Mutating a minibinder against ribonuclease P protein component

The target was the ribonuclease P protein component from Bacteroidales.

Target sequence: MGIYTLCKAERLNSKIQIGKMFGGGVSKSFSIFPIRVVYMPVEQGEVAASILVSVSKRRFKRAVKRNRVKRQIREAYRKNKELLIGELQRREQRLAIAFIYLSDELIATAELEEKMKIALARISEKLSS

Starting binder: NKELIERIKEVRENPDKFDPPYVYGIIYEAYEKGVISEKEMKEYMDLVDDDPDNYEKVLNELLKLAEEKEEEEEEEESN

This is the structural model for those sequences.
Amino acid sequence: MGIYTLCKAERLNSKIQIGKMFGGGVSKSFSIFPIRVVYMPVEQGEVAASILVSVSKRRFKRAVKRNRVKRQIREAYRKNKELLIGELQRREQRLAIAFIYLSDELIATAELEEKMKIALARISEKLSS
Amino acid sequence: NKELIERIKEVRENPDKFDPPYVYGIIYEAYEKGVISEKEMKEYMDLVDDDPDNYEKVLNELLKLAEEKEEEEEEEESN
């Protein structure tokens, strides 16, 4: 039942916080194609990380395809988020993270999961530097 | 405001790179730089939320406001 959803606190849905993330000059970013990762520190929150997933209407005109990719990304994150969450908790740090899909093509779930593992490890590595 | 103006122009010139969070970012930056009020920021964000086809209208309005503010600042420096 809940295996396919993130809990409410793990969802980044504040438009103002998203605006700060993309317009406030405080975020770091990198790409592991087909995913762009944008992240910034946050001072307060019930959880170590909250995420948003963005798939542009210009990439896929049909909402069914956009929602499929969003679900793939959310599930890949949920299954592998412990690659990052433990490090955040140890450091007493909190992040807001955005995953942005960069491709006009659908992707196999297994391939996306491998890319997500790399992305999460990359975030953890940048925290240690 | 010149960085904001150039950023708005870049998004308009590259629509295939246009994602919803970037429009929220432009709106936030306009607020942070004093081009719009906090109330206006929230109204613009709601417009974008209601209909993604409003992206271009919102960007054009913000560009006009940012350019007007930049012109006012330049005139003050000249005198």
């Amino acid at each position: 039942m809940g295996i396919y959803t993130l809990c409410k606190a793990e969802r980044l849905n504040s438009k103002i916080q998203i605006g700060k993330m993309f317009g406030g000059g405080v975020s770091k970013s990198f790409s592991i194609f087909p995913i762009r990762v944008v992240y910034m520190p946050v001072e307060q929150g019930e959880v170590a990380a909250s995420i948003l997933v963005s798939v542009s209407k210009r990439r896929f005109k049909r909402a069914v395809k956009r929602n499929r990719v969003k679900r793939q990304i959310r599930e890949a994150y949920r299954k592998n988020k412990e690659l990052l969450i433990g490090e955040l908790q140890r450091r007493e740090q909190r992040l807001a993270i955005a995953f942005i899909y960069l491709s006009d093509e659908l992707i196999a779930t297994a391939e996306l999961e491998e890319k997500m593992k790399i992305a999460l490890a990359r975030i953890s590595e940048k925290l240690s530097s | 405001n010149k960085e904001l103006i150039e950023r708005i122009k870049e998004v308009r010139e590259n629509p295939d790179k246009f994602d919803p969070p970037y429009v929220y970012g432009i709106i936030y930056e306009a607020y942070e730089k004093g081009v719009i009020s906090e109330k206006e920021m929230k109204e613009y964000m709601d417009l974008v939320d209601d209909d993604p086809d409003n992206y271009e209208k919102v960007l054009n309005e913000l560009l006009k406001l940012a350019e007007e503010k930049e012109e006012e600042e330049e005139e003050e420096e000249s005198n």

All structures and effects on binding were computed, and none was tested by experiment.

1. The starting binder, the initial reference, received D19→A and Y24→E. Its loop residue D19 had grazed target S54, S56 and I100, while Y24 in helix 2 had rested against target K15 and I18. With these mutations, the binder was predicted to bind far worse. No reliable pose emerged, perhaps because glutamate could not replace an aromatic ring against nonpolar I18.

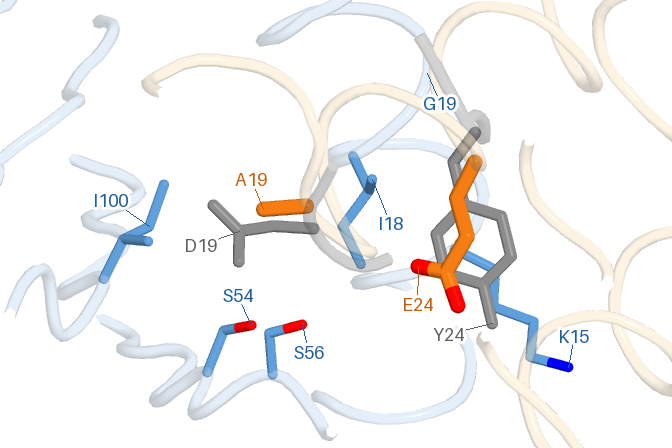
Y24→E and D19→A, with old side chains gray, new ones orange, and target K15, I18, G19, S54, S56 and I100 blue. In every panel, a dashed line is a polar contact in that particular model; only those that persist from model to model count as bonds in the text.

2. P15→A and F18→V altered a binder loop whose backbone had hydrogen-bonded to target R58 and S56, respectively, with P15 also lying against R58. Relative to the reference, they made a roughly equivalent binder in the model. Neither new residue kept a steady contact, suggesting that those interactions contributed little. The reference was retained.

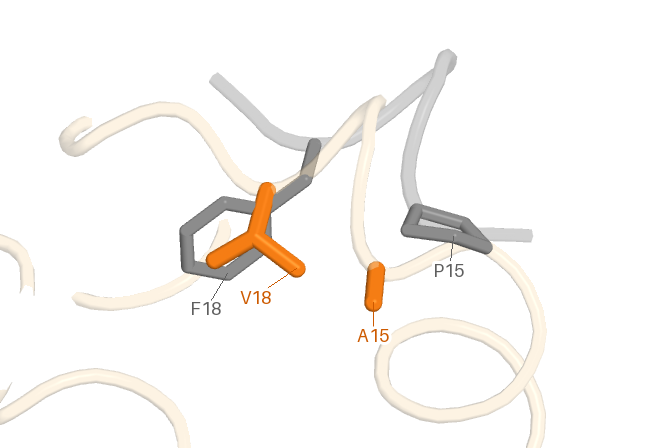
F18→V and P15→A, with the old binder superimposed on the new pose.

3. R7→T was paired with Y24→E. Binder R7, in helix 1, had only brushed target F22, whereas Y24 had covered target K15 and I18. In silico, affinity fell far below the reference. The complex had no dependable pose, and the recurrence of Y24→E made that mutation the likelier cause.

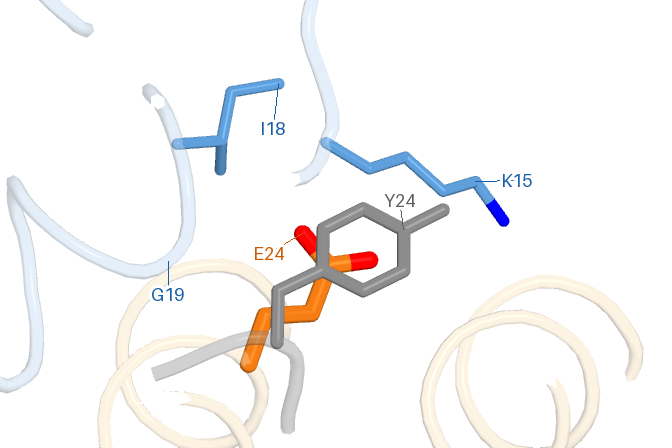
Y24→E beside target K15, I18 and G19.

4. R7→K kept the positive charge near target F22, and Y24→H kept a ring where tyrosine had met target K15 and I18. Predicted binding went down sharply. Again the binder could not be placed with confidence. Histidine was probably too small or polar for this patch, although its effect was not isolated.

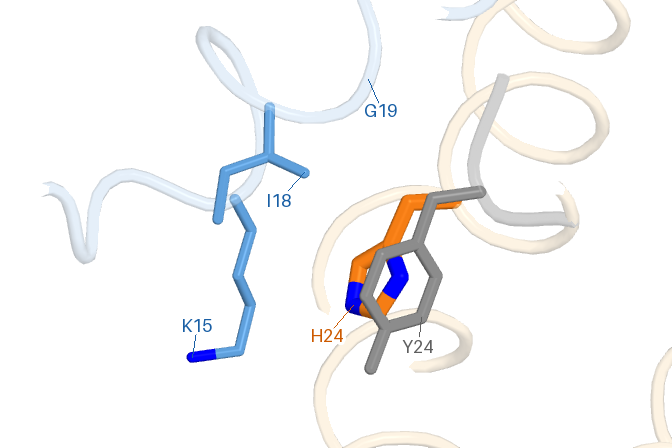
Y24→H beside target K15, I18 and G19.

5. R7→P and Y28→P changed helices 1 and 2. Binder R7 had skimmed target F22, and Y28 had lain across target I16, G19, K20 and G24. With both prolines, the binder was expected to bind far worse. No trustworthy pose was found. Proline lacks a backbone hydrogen-bond donor and may have disrupted either helix, besides removing a broad aromatic contact.

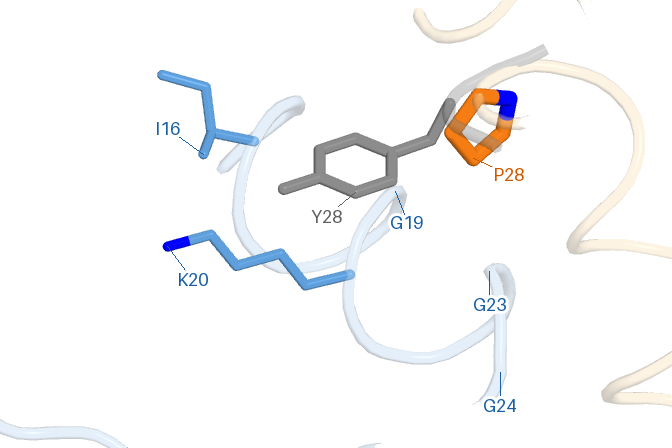
Y28→P beside target I16, G19, K20, G23 and G24.

6. G25→Y and Y28→W added bulk to helix 2, where G25 had scarcely reached target G19, F22 and G23, and Y28 had spanned target I16, G19, K20 and G24. Relative to the reference, they made a poorer predicted binder. Y25 covered target G19, G23 and G24 and hydrogen-bonded to the G23 backbone, but W28 kept only I16 and K20, and binder M45 lost target I16. Two large rings may have crowded this surface.

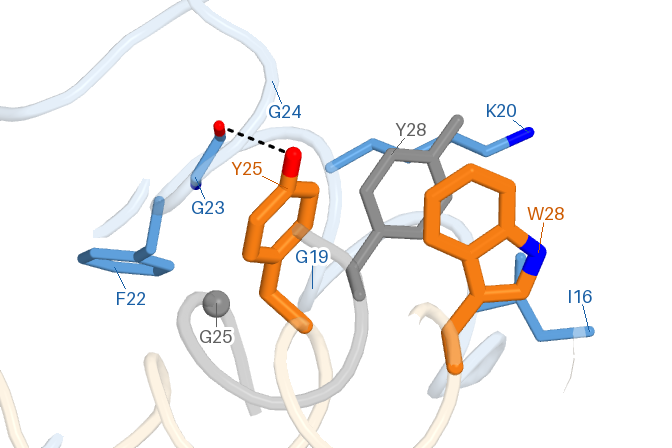
Y28→W and G25→Y with target I16, G19, K20, F22, G23 and G24.

7. E29→R and P52→E came next. Binder E29, in helix 2, had brushed target G23, and P52, in helix 4, had lacked a steady partner. Computed affinity improved, and this variant became the reference. In a shifted pose, R29 lay against G23, while E52 contacted target S56 and K57, hydrogen-bonding to S56 and the K57 backbone. Binder D19 gained a salt bridge to target R36. Glutamate plausibly suited this polar, basic target loop, though either mutation could have contributed.

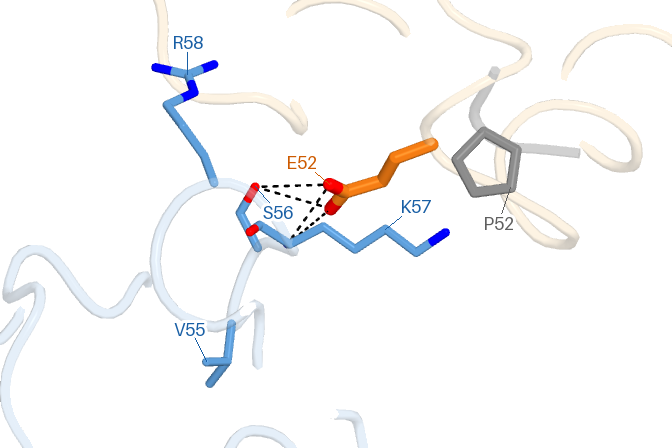
P52→E beside target V55, S56, K57 and R58.

8. P21→W replaced a helix 2 residue that had touched target F22 and I100, and D51→Q neutralized a loop residue salt-bridged to target K57. Modeled binding went down. W21 reached target I18, F22, L52 and S54, hydrogen-bonding to the last, but Q51 held no steady contact and binder D19 lost its bridge to target R36. The lost charge pairs may have outweighed the added packing.

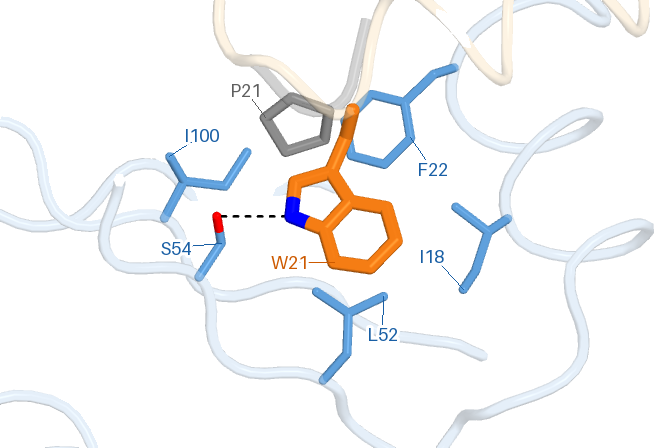
P21→W among target I18, F22, L52, S54 and I100.

9. F18→Y changed a loop residue whose backbone had bonded to target R58, and K42→Y changed a helix 3 residue resting on target K15. With both, the binder was predicted to bind worse. Y42 touched target K15 and I16, but Y18 had no lasting contact, and binder P20 and D19 lost their links to target R58 and R36. Loosening around the binder loop was a possible cause.

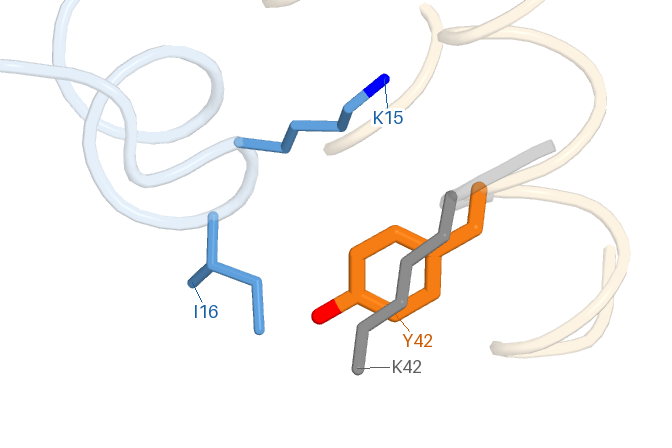
K42→Y beside target K15 and I16.

10. D51→K reversed a charge paired with target K57, and E52→D shortened the side chain bonded to target S56 and the K57 backbone. Relative to the reference, the modeled binder was poorer. The pose shifted, K51 found no steady partner, and D52 formed a salt bridge to K57 without glutamate's hydrogen bonds. Charge repulsion and shorter reach were both plausible explanations.

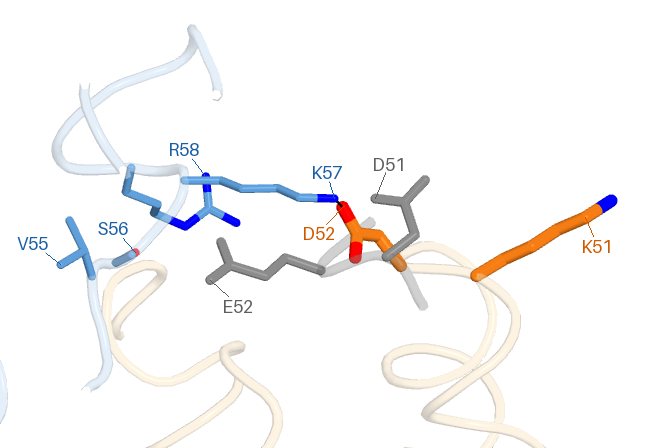
E52→D and D51→K with target V55, S56, K57 and R58.

11. R29→S and E52→D shortened residues that had contacted target G23 and target S56 and K57, respectively. In silico, affinity declined. S29 still touched G23, while D52 again exchanged the hydrogen bonds for a K57 salt bridge, and binder D51 lost its own bridge to that lysine. Together with variant 10, this suggested that position 52 needed length as well as charge.

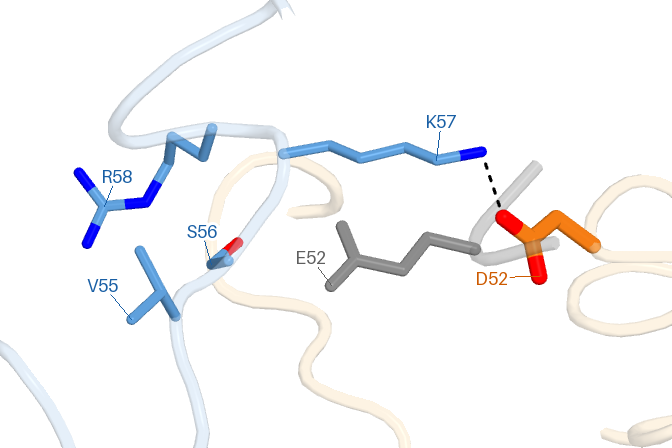
E52→D beside target V55, S56, K57 and R58.

12. Y22→P and Y24→Q removed two helix 2 rings, the first lightly touching target F22 and the second set against target I18. Predicted binding dropped steeply. The replacements kept similar contacts, so those alone did not explain the result. Binder D19, however, left target R36 and I100 for R58 and R59. Reduced nonpolar surface or a distorted helix might have been responsible.

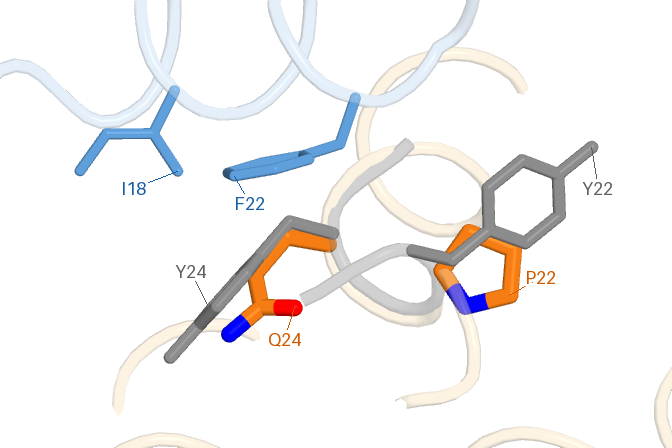
Y24→Q and Y22→P with target I18 and F22.

13. N14→T changed a loop residue with no steady contact, and P21→I changed the one facing target F22 and I100. With these mutations, the binder was expected to bind better, and it became the reference. T14 remained unengaged, and I21 kept both partners. Binder Y22 and Y28 gained packing against target F22 and I16, respectively, although D19 lost its bridge to target R36. Isoleucine probably fitted the hydrophobic patch better, but a contribution from T14 could not be excluded.

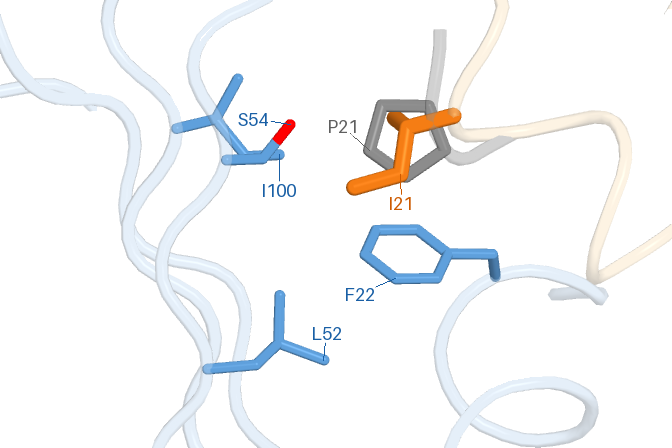
P21→I among target F22, L52, S54 and I100.

14. D46→P, in helix 3, and D51→M, in the following loop, removed acids salt-bridged to target K15 and K57, respectively. Relative to the reference, they made a far poorer predicted binder. Neither replacement held a contact, and binder E52 lost target S56. Losing charge pairs at separate sites, perhaps compounded by proline within a helix, was the likely reason.

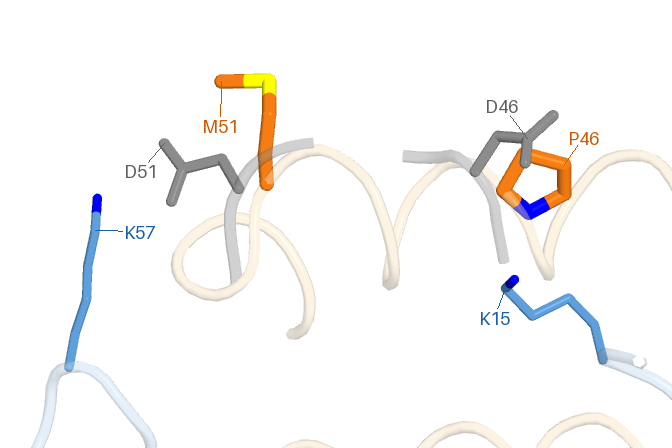
D51→M and D46→P with target K15 and K57.

15. I21→P restored proline where isoleucine had met target F22 and I100, and Y22→F removed the hydroxyl from a ring resting on target F22. Computed affinity declined greatly. The pose shifted: P21 kept only target F22, while the new phenylalanine touched target F22 and I100. Binder P15, D51 and E52 lost bonds to target R58, K57 and S56, suggesting that repacking had weakened the hold on that loop.

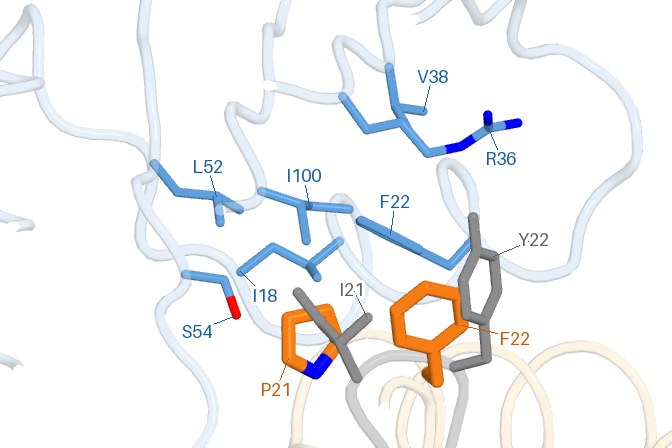
I21→P and Y22→F among target I18, F22, R36, V38, L52, S54 and I100.

16. K17→D, at a loop position without a steady partner, accompanied Y22→F, at the ring lying on target F22. Predicted binding went far down. D17 formed a salt bridge to target R58 and the phenylalanine added target I100, but the pose shifted again, breaking the bonds from binder D51 and E52 to target K57 and S56. The repetition implicated the tyrosine hydroxyl, though no contact revealed its role and Y22→F was never tried alone.

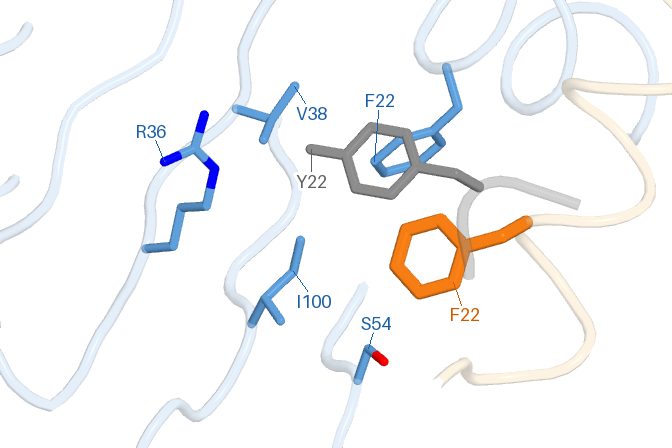
Y22→F among target F22, R36, V38, S54 and I100.

The best design was variant 13, carrying N14→T, P21→I, E29→R and P52→E. It was predicted to bind far better than the starting binder, with a confidently modeled interface.

Final binder: NKELIERIKEVRETPDKFDPIYVYGIIYRAYEKGVISEKEMKEYMDLVDDDEDNYEKVLNELLKLAEEKEEEEEEEESN

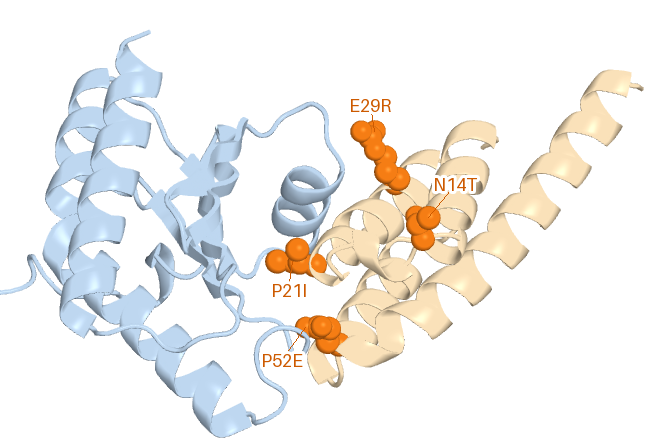
The final complex, with the target pale blue, the binder pale orange, and side chains differing from the start as orange spheres.

The predictions favored a nonpolar face on binder helix 2: a medium-sized branched side chain, I21, against target F22 and I100, and tyrosines at 22, 24 and 28. Y22 met target F22, Y24 met target I18, and Y28 covered target I16, G19 and K20. Beside them, the long side chain of R29 hydrogen-bonded to the backbone of target G23 and G24.

Around this face, the models favored acids opposite the target's lysines: binder D46 and D49 at K15, and D51 and D53 at K57. Position 52 appeared to need glutamate's reach to bond with target S56 and the K57 backbone. Binder positions 15 and 18 held target R58 through their backbones and had tolerated smaller side chains in the starting design.

Because mutations came in pairs, these individual preferences remained inferences. The predictions argued against replacing the three tyrosines, placing proline within the contacting helices, crowding helix 2 with larger rings, removing the acids at 46 and 51, or shortening E52.